Engineer: The target is a peptidylprolyl isomerase from leotiomyceta.

Target sequence: MATQLEKKVIQPGNKTDYPKTGDEVTIQYTGWLHEPSKAANGYKGKQFDSSVGRGDFKTQIGVGRVIPGWDQGVLQMSLGEKCTLTIPGRMAYGDRGFPGLIPPDATLIFDVYLKGINSKKI

Starting minibinder: MAEKILKLLEEFKKEAGNPERREELSEKILALATEEEREYLEGVLMYKIYGKEIHGFPGLKEKVKEMFRKFMKILEKRLKEEQ

Structure prediction before any mutation:
């Protein structure tokens, strides 16, 4: 049971270009509900969304347009990095969840690939 | 009651920009909805009222569209049964 944001680097980025608050980032992601019984697969339970097949996601980062776990986690990534974010419920949808999709207090798992920061792209 | 839900949803659509009125309409709509209908509708209405303030995952909009389509299929079946 995660109580804090956890970030595990899967593929390092260039370690020189990090997004700053307000930058537009370009991201490929997949998200799962955390499932305690799936330890052998990184606790990845039911997949609730993915950008794969719809095109990369662009957003300003660090400004509250995405869940707090993303805002904090993506700011730690360098360009080209792939990581897994484990986001506790309090940094996601909290005790309300999102009816029909995210249970109350759900911990979320995201694989994240940082493909762009403003005009710099992979 | 399905027809009344449709009329209230039409009124809900006209109240864009008035979240308090949309909340009132949402309560009325959900009170008329079956459990199966509410399974999809509650999240849809929440998103339509607070979508700009909901800090979501990037694909939330597309998921909400899917939920609304499922709700409408269920409601359309009930409309036929109540005619």

Analyst: All structures and binding effects discussed here are computed, not measured.

Engineer: How does G59M, in the binder's fourth helix, compare with the starting design, our reference?

Analyst: It ranks lower. The glycine's backbone hydrogen-bonds to target Y29 and D49, and with methionine there the binder cannot be placed reliably. Possibly this backbone arrangement leaves no room for a side chain.

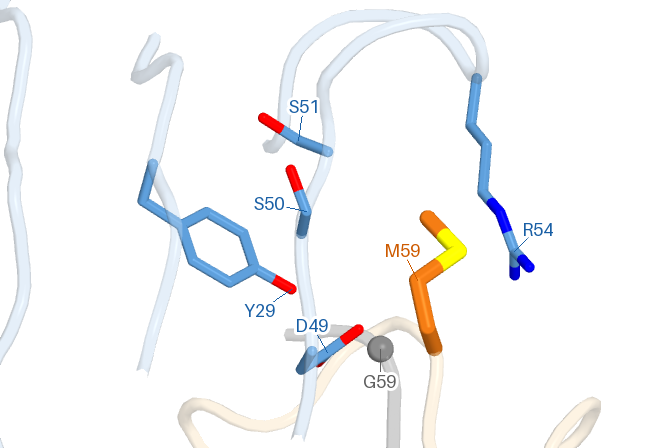
G59M near target Y29, D49 and R54, with the old side chain in gray, the new one in orange and target residues in blue. Throughout, dashed lines are the polar contacts of just the one model drawn; only those that persist from model to model count as bonds in the text.

Engineer: What about L60R/K63R, in the same helix?

Analyst: The pair is computed to be unfavorable. In the reference, binder L60 rests against target F98, and binder K63 against target L101. Arginine may suit that nonpolar surface poorly, but the variant's pose is too uncertain to show what either new residue does.

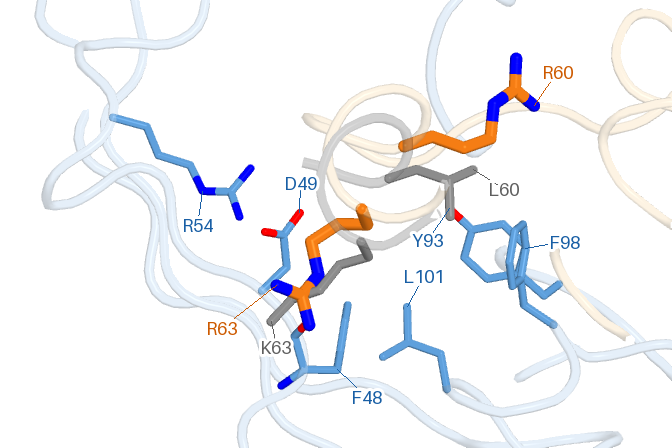
L60R/K63R with target F48, Y93, F98 and L101.

Engineer: And P58D/G59M together?

Analyst: The modelled interface improves greatly, and this becomes the reference. Binder P58 lay against target Y29, F57 and W70. The aspartate still touches target F57, but hydrogen-bonds to target T59 and makes both a salt bridge and a backbone hydrogen bond with target R65. Binder M59 trades the glycine's hydrogen bonds for a hydrophobic pocket formed by target F57, V66, I67, W70 and F110. Binder L60 also gains target Y93, and binder E62 gains target R54, while binder H55 leaves target G64 and V66.

Since G59M alone ranks lower, the edit at 58 probably lets this segment settle differently, giving methionine access to the pocket.

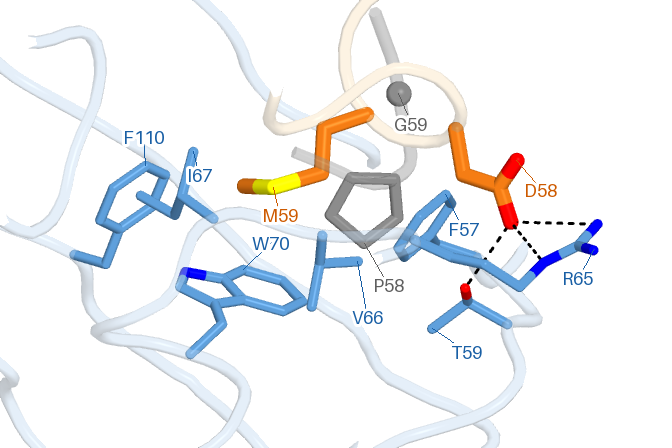
P58D/G59M with target F57, T59, R65, W70 and F110, the old binder laid onto the new pose.

Engineer: From there, what does I54L/D58P do?

Analyst: It is predicted to destabilize the complex severely, and no dependable pose emerges. Binder I54, in the loop before helix 4, touches target F98 in the reference. Proline at 58 cannot reproduce aspartate's polar bonds, and it restores the pairing of proline and methionine that fared poorly earlier, though I54L may contribute.

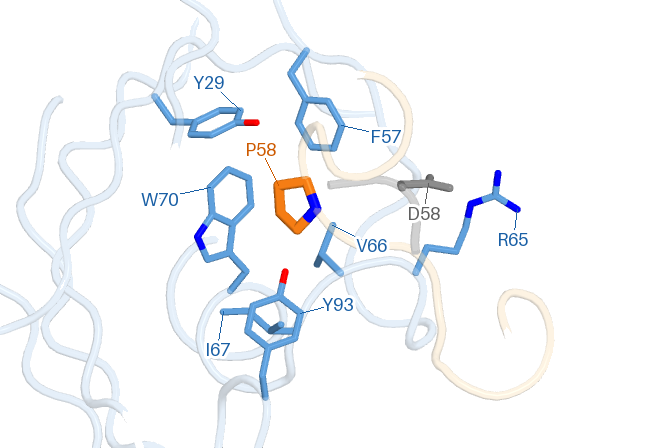
D58P near target F57, R65 and W70, with the variant laid onto the earlier design's pose.

Engineer: How does K13E/Y50Q/M67Y fare?

Analyst: It ranks higher, and all three edits are carried forward. In helix 4, binder M67 touched target F98, whereas the tyrosine lies against target G100 and L101 and hydrogen-bonds to the G100 backbone. Binder F57 gains a backbone hydrogen bond with target R65. Binder Q50, in helix 3, grazes target R96, where Y50 had no lasting contact, and position 13 in helix 1 has none either way. The new tyrosine is a plausible source of the gain, but it is not isolated.

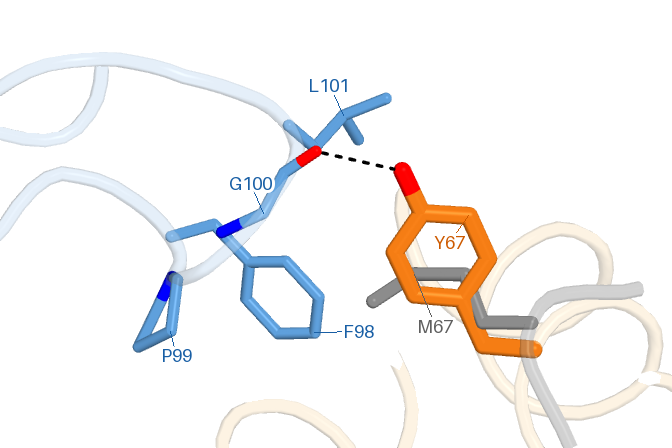
M67Y beside target F98, P99, G100 and L101.

Engineer: What happens with F57Q, early in the binder's helix 4?

Analyst: The modelled interface deteriorates. Glutamine keeps the backbone hydrogen bond with target R65, so direct contacts do not explain it. Binder I54 loses target F98, which hints that the ring helps position the neighboring loop.

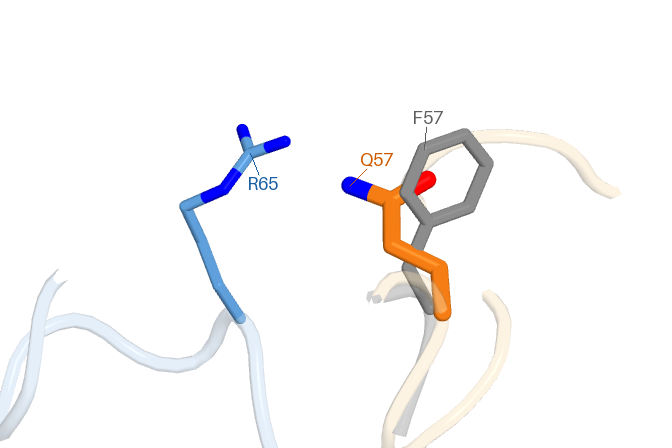
Binder edit F57Q next to target R65.

Engineer: And E42Q/Y47F, in helix 3?

Analyst: That ranks far lower. Binder residue 42 still rests on target P99, and residue 47 still only brushes target F98. Binder H55 loses target Y93, but the contacts offer little explanation for so large a drop.

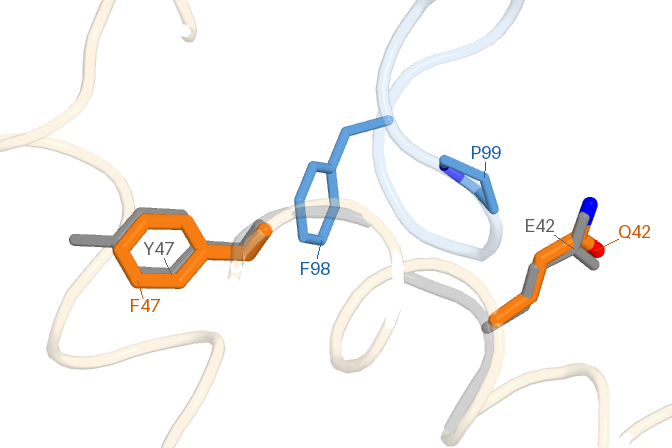
E42Q/Y47F with target F98 and P99.

Engineer: What about E39Y/Q50D, also in helix 3?

Analyst: It is computed to be strongly unfavorable. Binder E39 only skimmed target P99 and G100, while the tyrosine lies against G100 and hydrogen-bonds to its backbone. Binder D50 forms a salt bridge with target R96. Binder M46 and Y67 gain target R96 and F98, respectively, but binder I54 and H55 lose target F98 and Y93. The added contacts may come at the expense of the loop's fit.

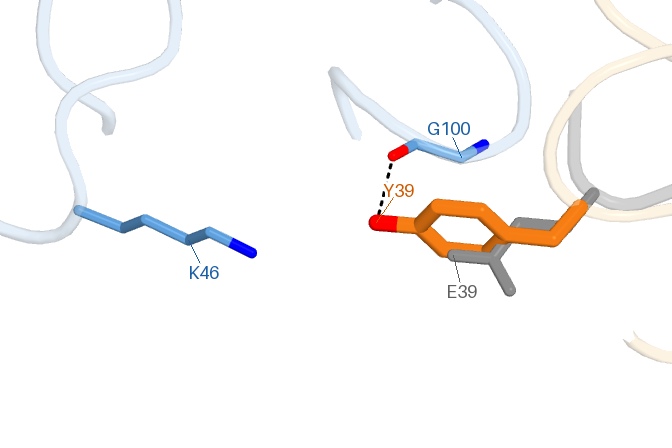
E39Y near target K46 and G100.

Engineer: How does H55I do, in the binder's loop?

Analyst: It is predicted to stabilize the complex and becomes the reference. Histidine touched target Y93, and isoleucine keeps that contact while also reaching target I67. A branched, nonpolar side chain seems a better match for this hydrophobic patch.

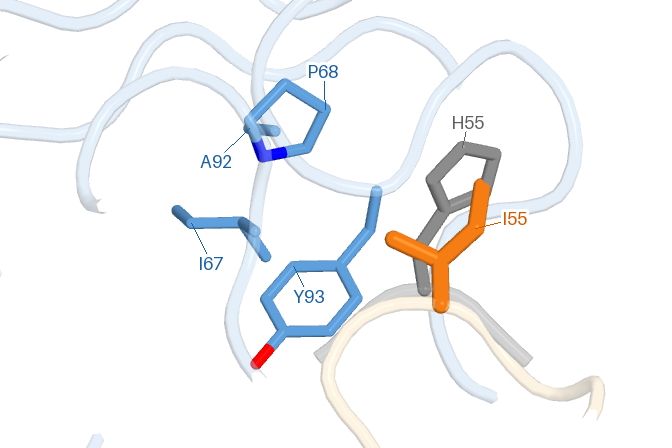
H55I with target I67, P68, A92 and Y93.

Engineer: What comes of M46F/M59E/L60I?

Analyst: The variant ranks far lower and has no trustworthy pose. In the reference, binder M46 covers target F98 and P99, binder L60 meets target Y93 and F98, and binder M59 fills the pocket. Burying glutamate in that pocket would probably be costly, although the three effects cannot be separated.

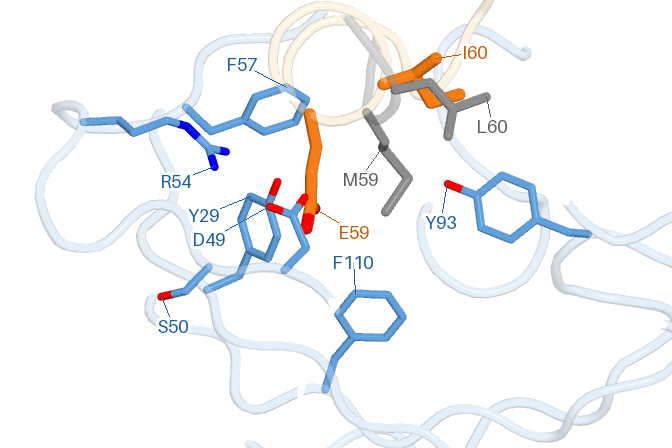
M59E and L60I near target Y29, F57, Y93 and F110, with the variant laid onto the earlier design's pose.

Engineer: And Y47F/G56Y/Y67M?

Analyst: The modelled interface deteriorates sharply. Binder G56 made only glancing contacts from the loop, whereas the tyrosine spreads over target V66, I67, P68 and Y93. Binder I55 loses target I67 and Y93, so the ring may displace its neighbor, and binder I54 loses target F98. Binder M67 swaps target G100 and L101 for F98, giving up the hydrogen bond, while binder residue 47 stays against target F98. Any of these edits could contribute.

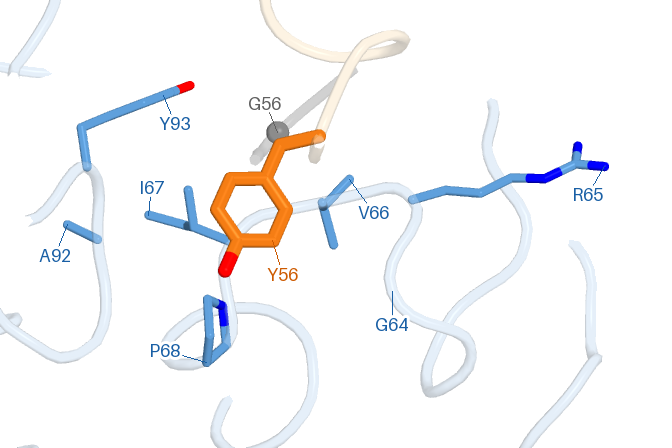
G56Y among target V66, I67, P68 and Y93.

Engineer: What does M46L/Q50K do in helix 3?

Analyst: It ranks about level, so the reference stays. Leucine keeps target P99 but loses target F98, and lysine brings a positive charge near target R96. Both look like drawbacks, yet the pair is tolerated, suggesting some latitude at these positions.

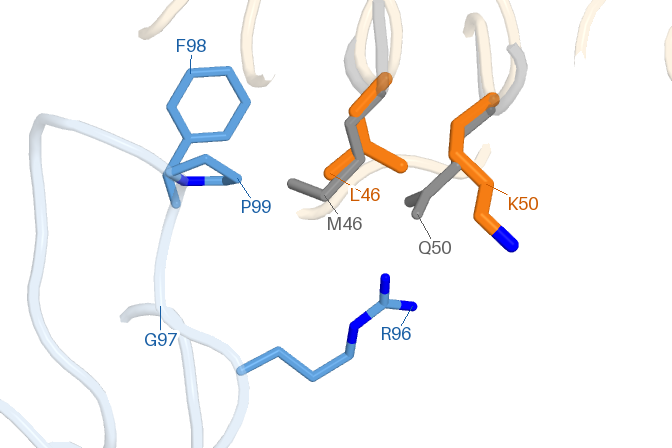
M46L/Q50K with target R96, F98 and P99.

Engineer: How about M46E/M59K/K63I?

Analyst: This is predicted to destabilize the complex greatly, and the binder's placement becomes uncertain. Both methionines, which met nonpolar target surfaces, become charged. Binder K63 touched target L101 and hydrogen-bonded to the backbone of target F48, a bond isoleucine's side chain cannot make. Charge in the pocket is again a likely factor, though not an isolated one.

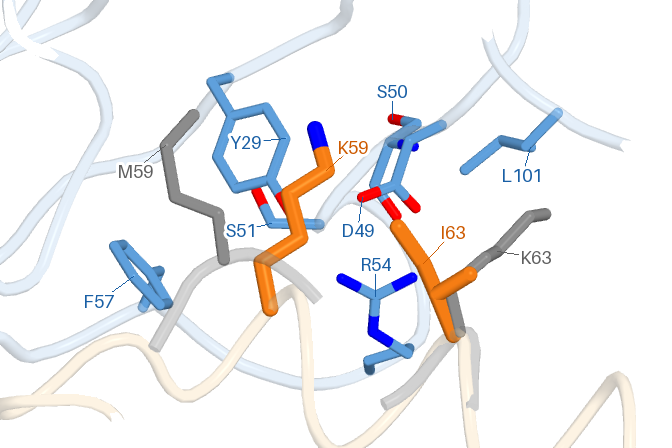
M59K and K63I near target Y29, D49, F57 and L101, with the variant laid onto the earlier design's pose.

Engineer: What is the prediction for Y40A/I55G/Y67F?

Analyst: It is computed to be unfavorable. Glycine at binder 55 loses target I67 and only grazes target Y93. Binder F67 still lies against target G100 and L101 but lacks the hydroxyl for the hydrogen bond. Either loss could matter. Binder position 40, in helix 3, has no persistent target contact before or after.

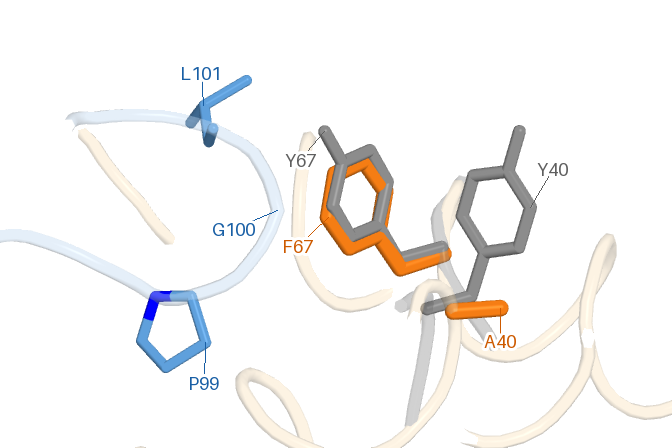
Y67F and Y40A, shown with target P99, G100 and L101.

Engineer: And Q50D by itself?

Analyst: The ranking is essentially unchanged, and the reference keeps Q50. A light touch on target R96 becomes a salt bridge, and binder M46 also reaches that arginine. Perhaps the attraction merely repays the cost of stripping water from the charges. This points to E39Y as the trouble in E39Y/Q50D, although that variant still had H55.

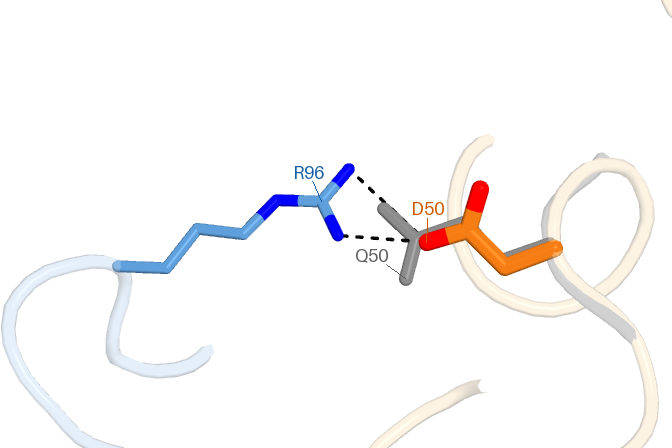
Q50D beside target R96.

Engineer: What does L60K alone do?

Analyst: It ranks far lower. Lysine retains leucine's contacts with target Y93 and F98 and adds target L101. Its hydrocarbon stem can lie along those residues, but its charge is probably poorly accommodated among them. Touching more of the target need not mean a better chemical match.

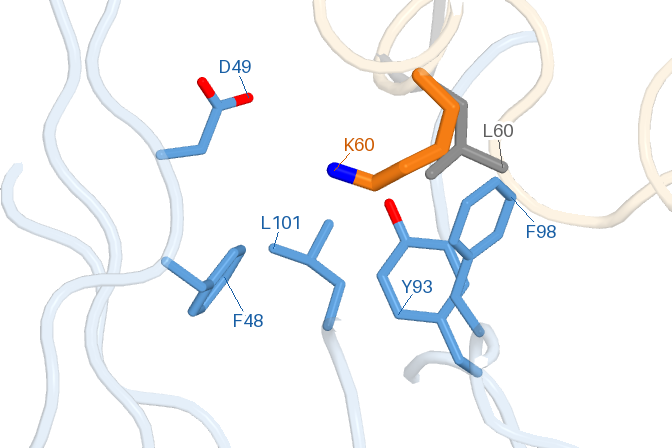
L60K with target Y93, F98 and L101.

Engineer: How does L60E/Y67M compare?

Analyst: The modelled interface deteriorates badly. Glutamate stays against target Y93 and F98 and even hydrogen-bonds to Y93. Binder M67 touches target F98 and G100 but loses target L101 and the hydrogen bond. Binder I55 leaves target Y93, binder F57 loses its backbone bond with target R65, and binder D58 no longer nestles against target T59. This fits a penalty for charge at 60, with Y67M possibly adding to it.

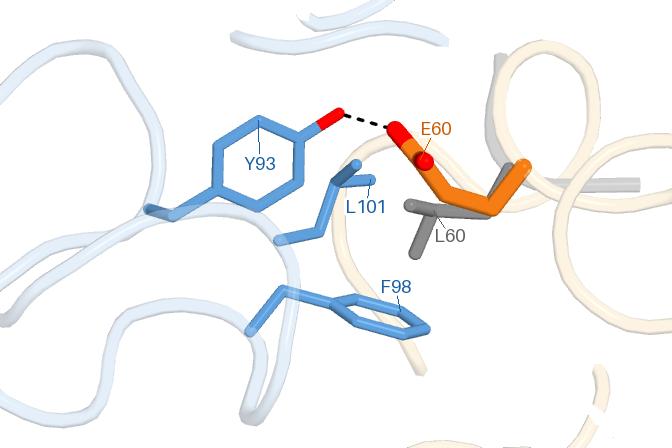
L60E beside target Y93, F98 and L101.

Engineer: And E42L/L60D?

Analyst: That is computed to be highly unfavorable, with no reliable pose to inspect. Binder E42 rested on target P99, and binder L60 on target Y93 and F98. A short, charged aspartate probably suits those rings poorly, but the share due to E42L is unknown.

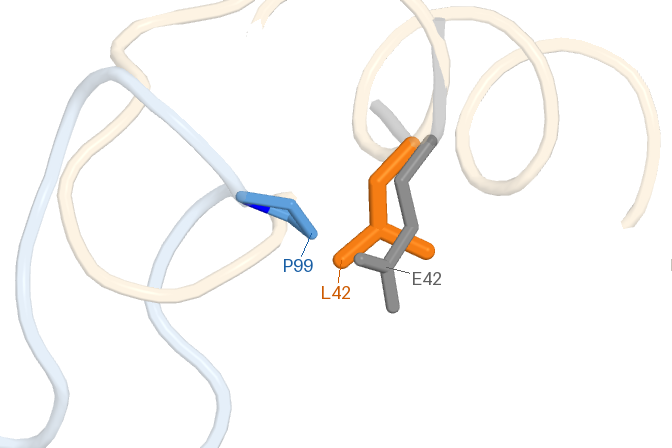
E42L near target P99, with the variant laid onto the earlier design's pose.

Engineer: Which design ranks highest overall?

Analyst: The one carrying K13E/Y50Q/H55I/P58D/G59M/M67Y. It ranks far above the start, and its interface is predicted with confidence.

Final sequence: MAEKILKLLEEFEKEAGNPERREELSEKILALATEEEREYLEGVLMYKIQGKEIIGFDMLKEKVKEYFRKFMKILEKRLKEEQ

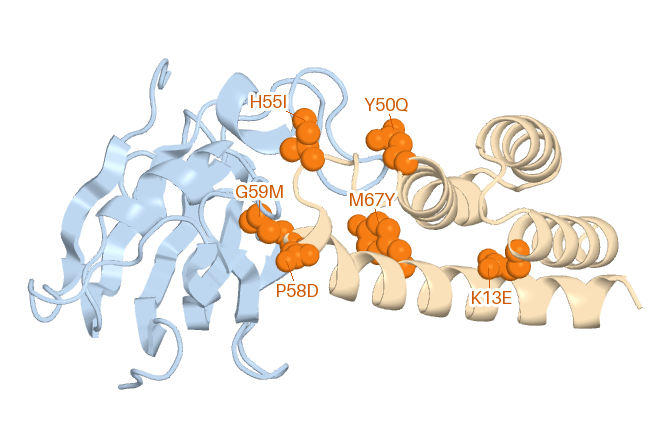
The whole final complex, with the target in pale blue, the binder in pale orange and side chains that differ from the start as orange spheres.

Engineer: What does this target want from a binder?

Analyst: The predictions favor an interface centered on binder positions 58 to 60. Aspartate at 58 engages target T59 and R65, and methionine at 59 enters the pocket around target W70 and F110, a combination best kept together. Leucine at 60 lies against target Y93 and F98.

Around that core, they favor a nonpolar isoleucine at binder 55 and retaining phenylalanine at binder 57. Binder Y67 and K63 offer hydrogen bonds to the target backbone, while binder E42, M46, Y47 and I54 cover target F98 and P99, though the evidence for these comes only from combined edits. Binder position 50 appears to tolerate either charge.

The predictions argue against charge at binder 59 or 60 and against proline at 58 beside M59. More tentatively, they disfavor tyrosine at 39 or 56, where new contacts come with losses in the binder's loop, and the conservative-looking Y47F.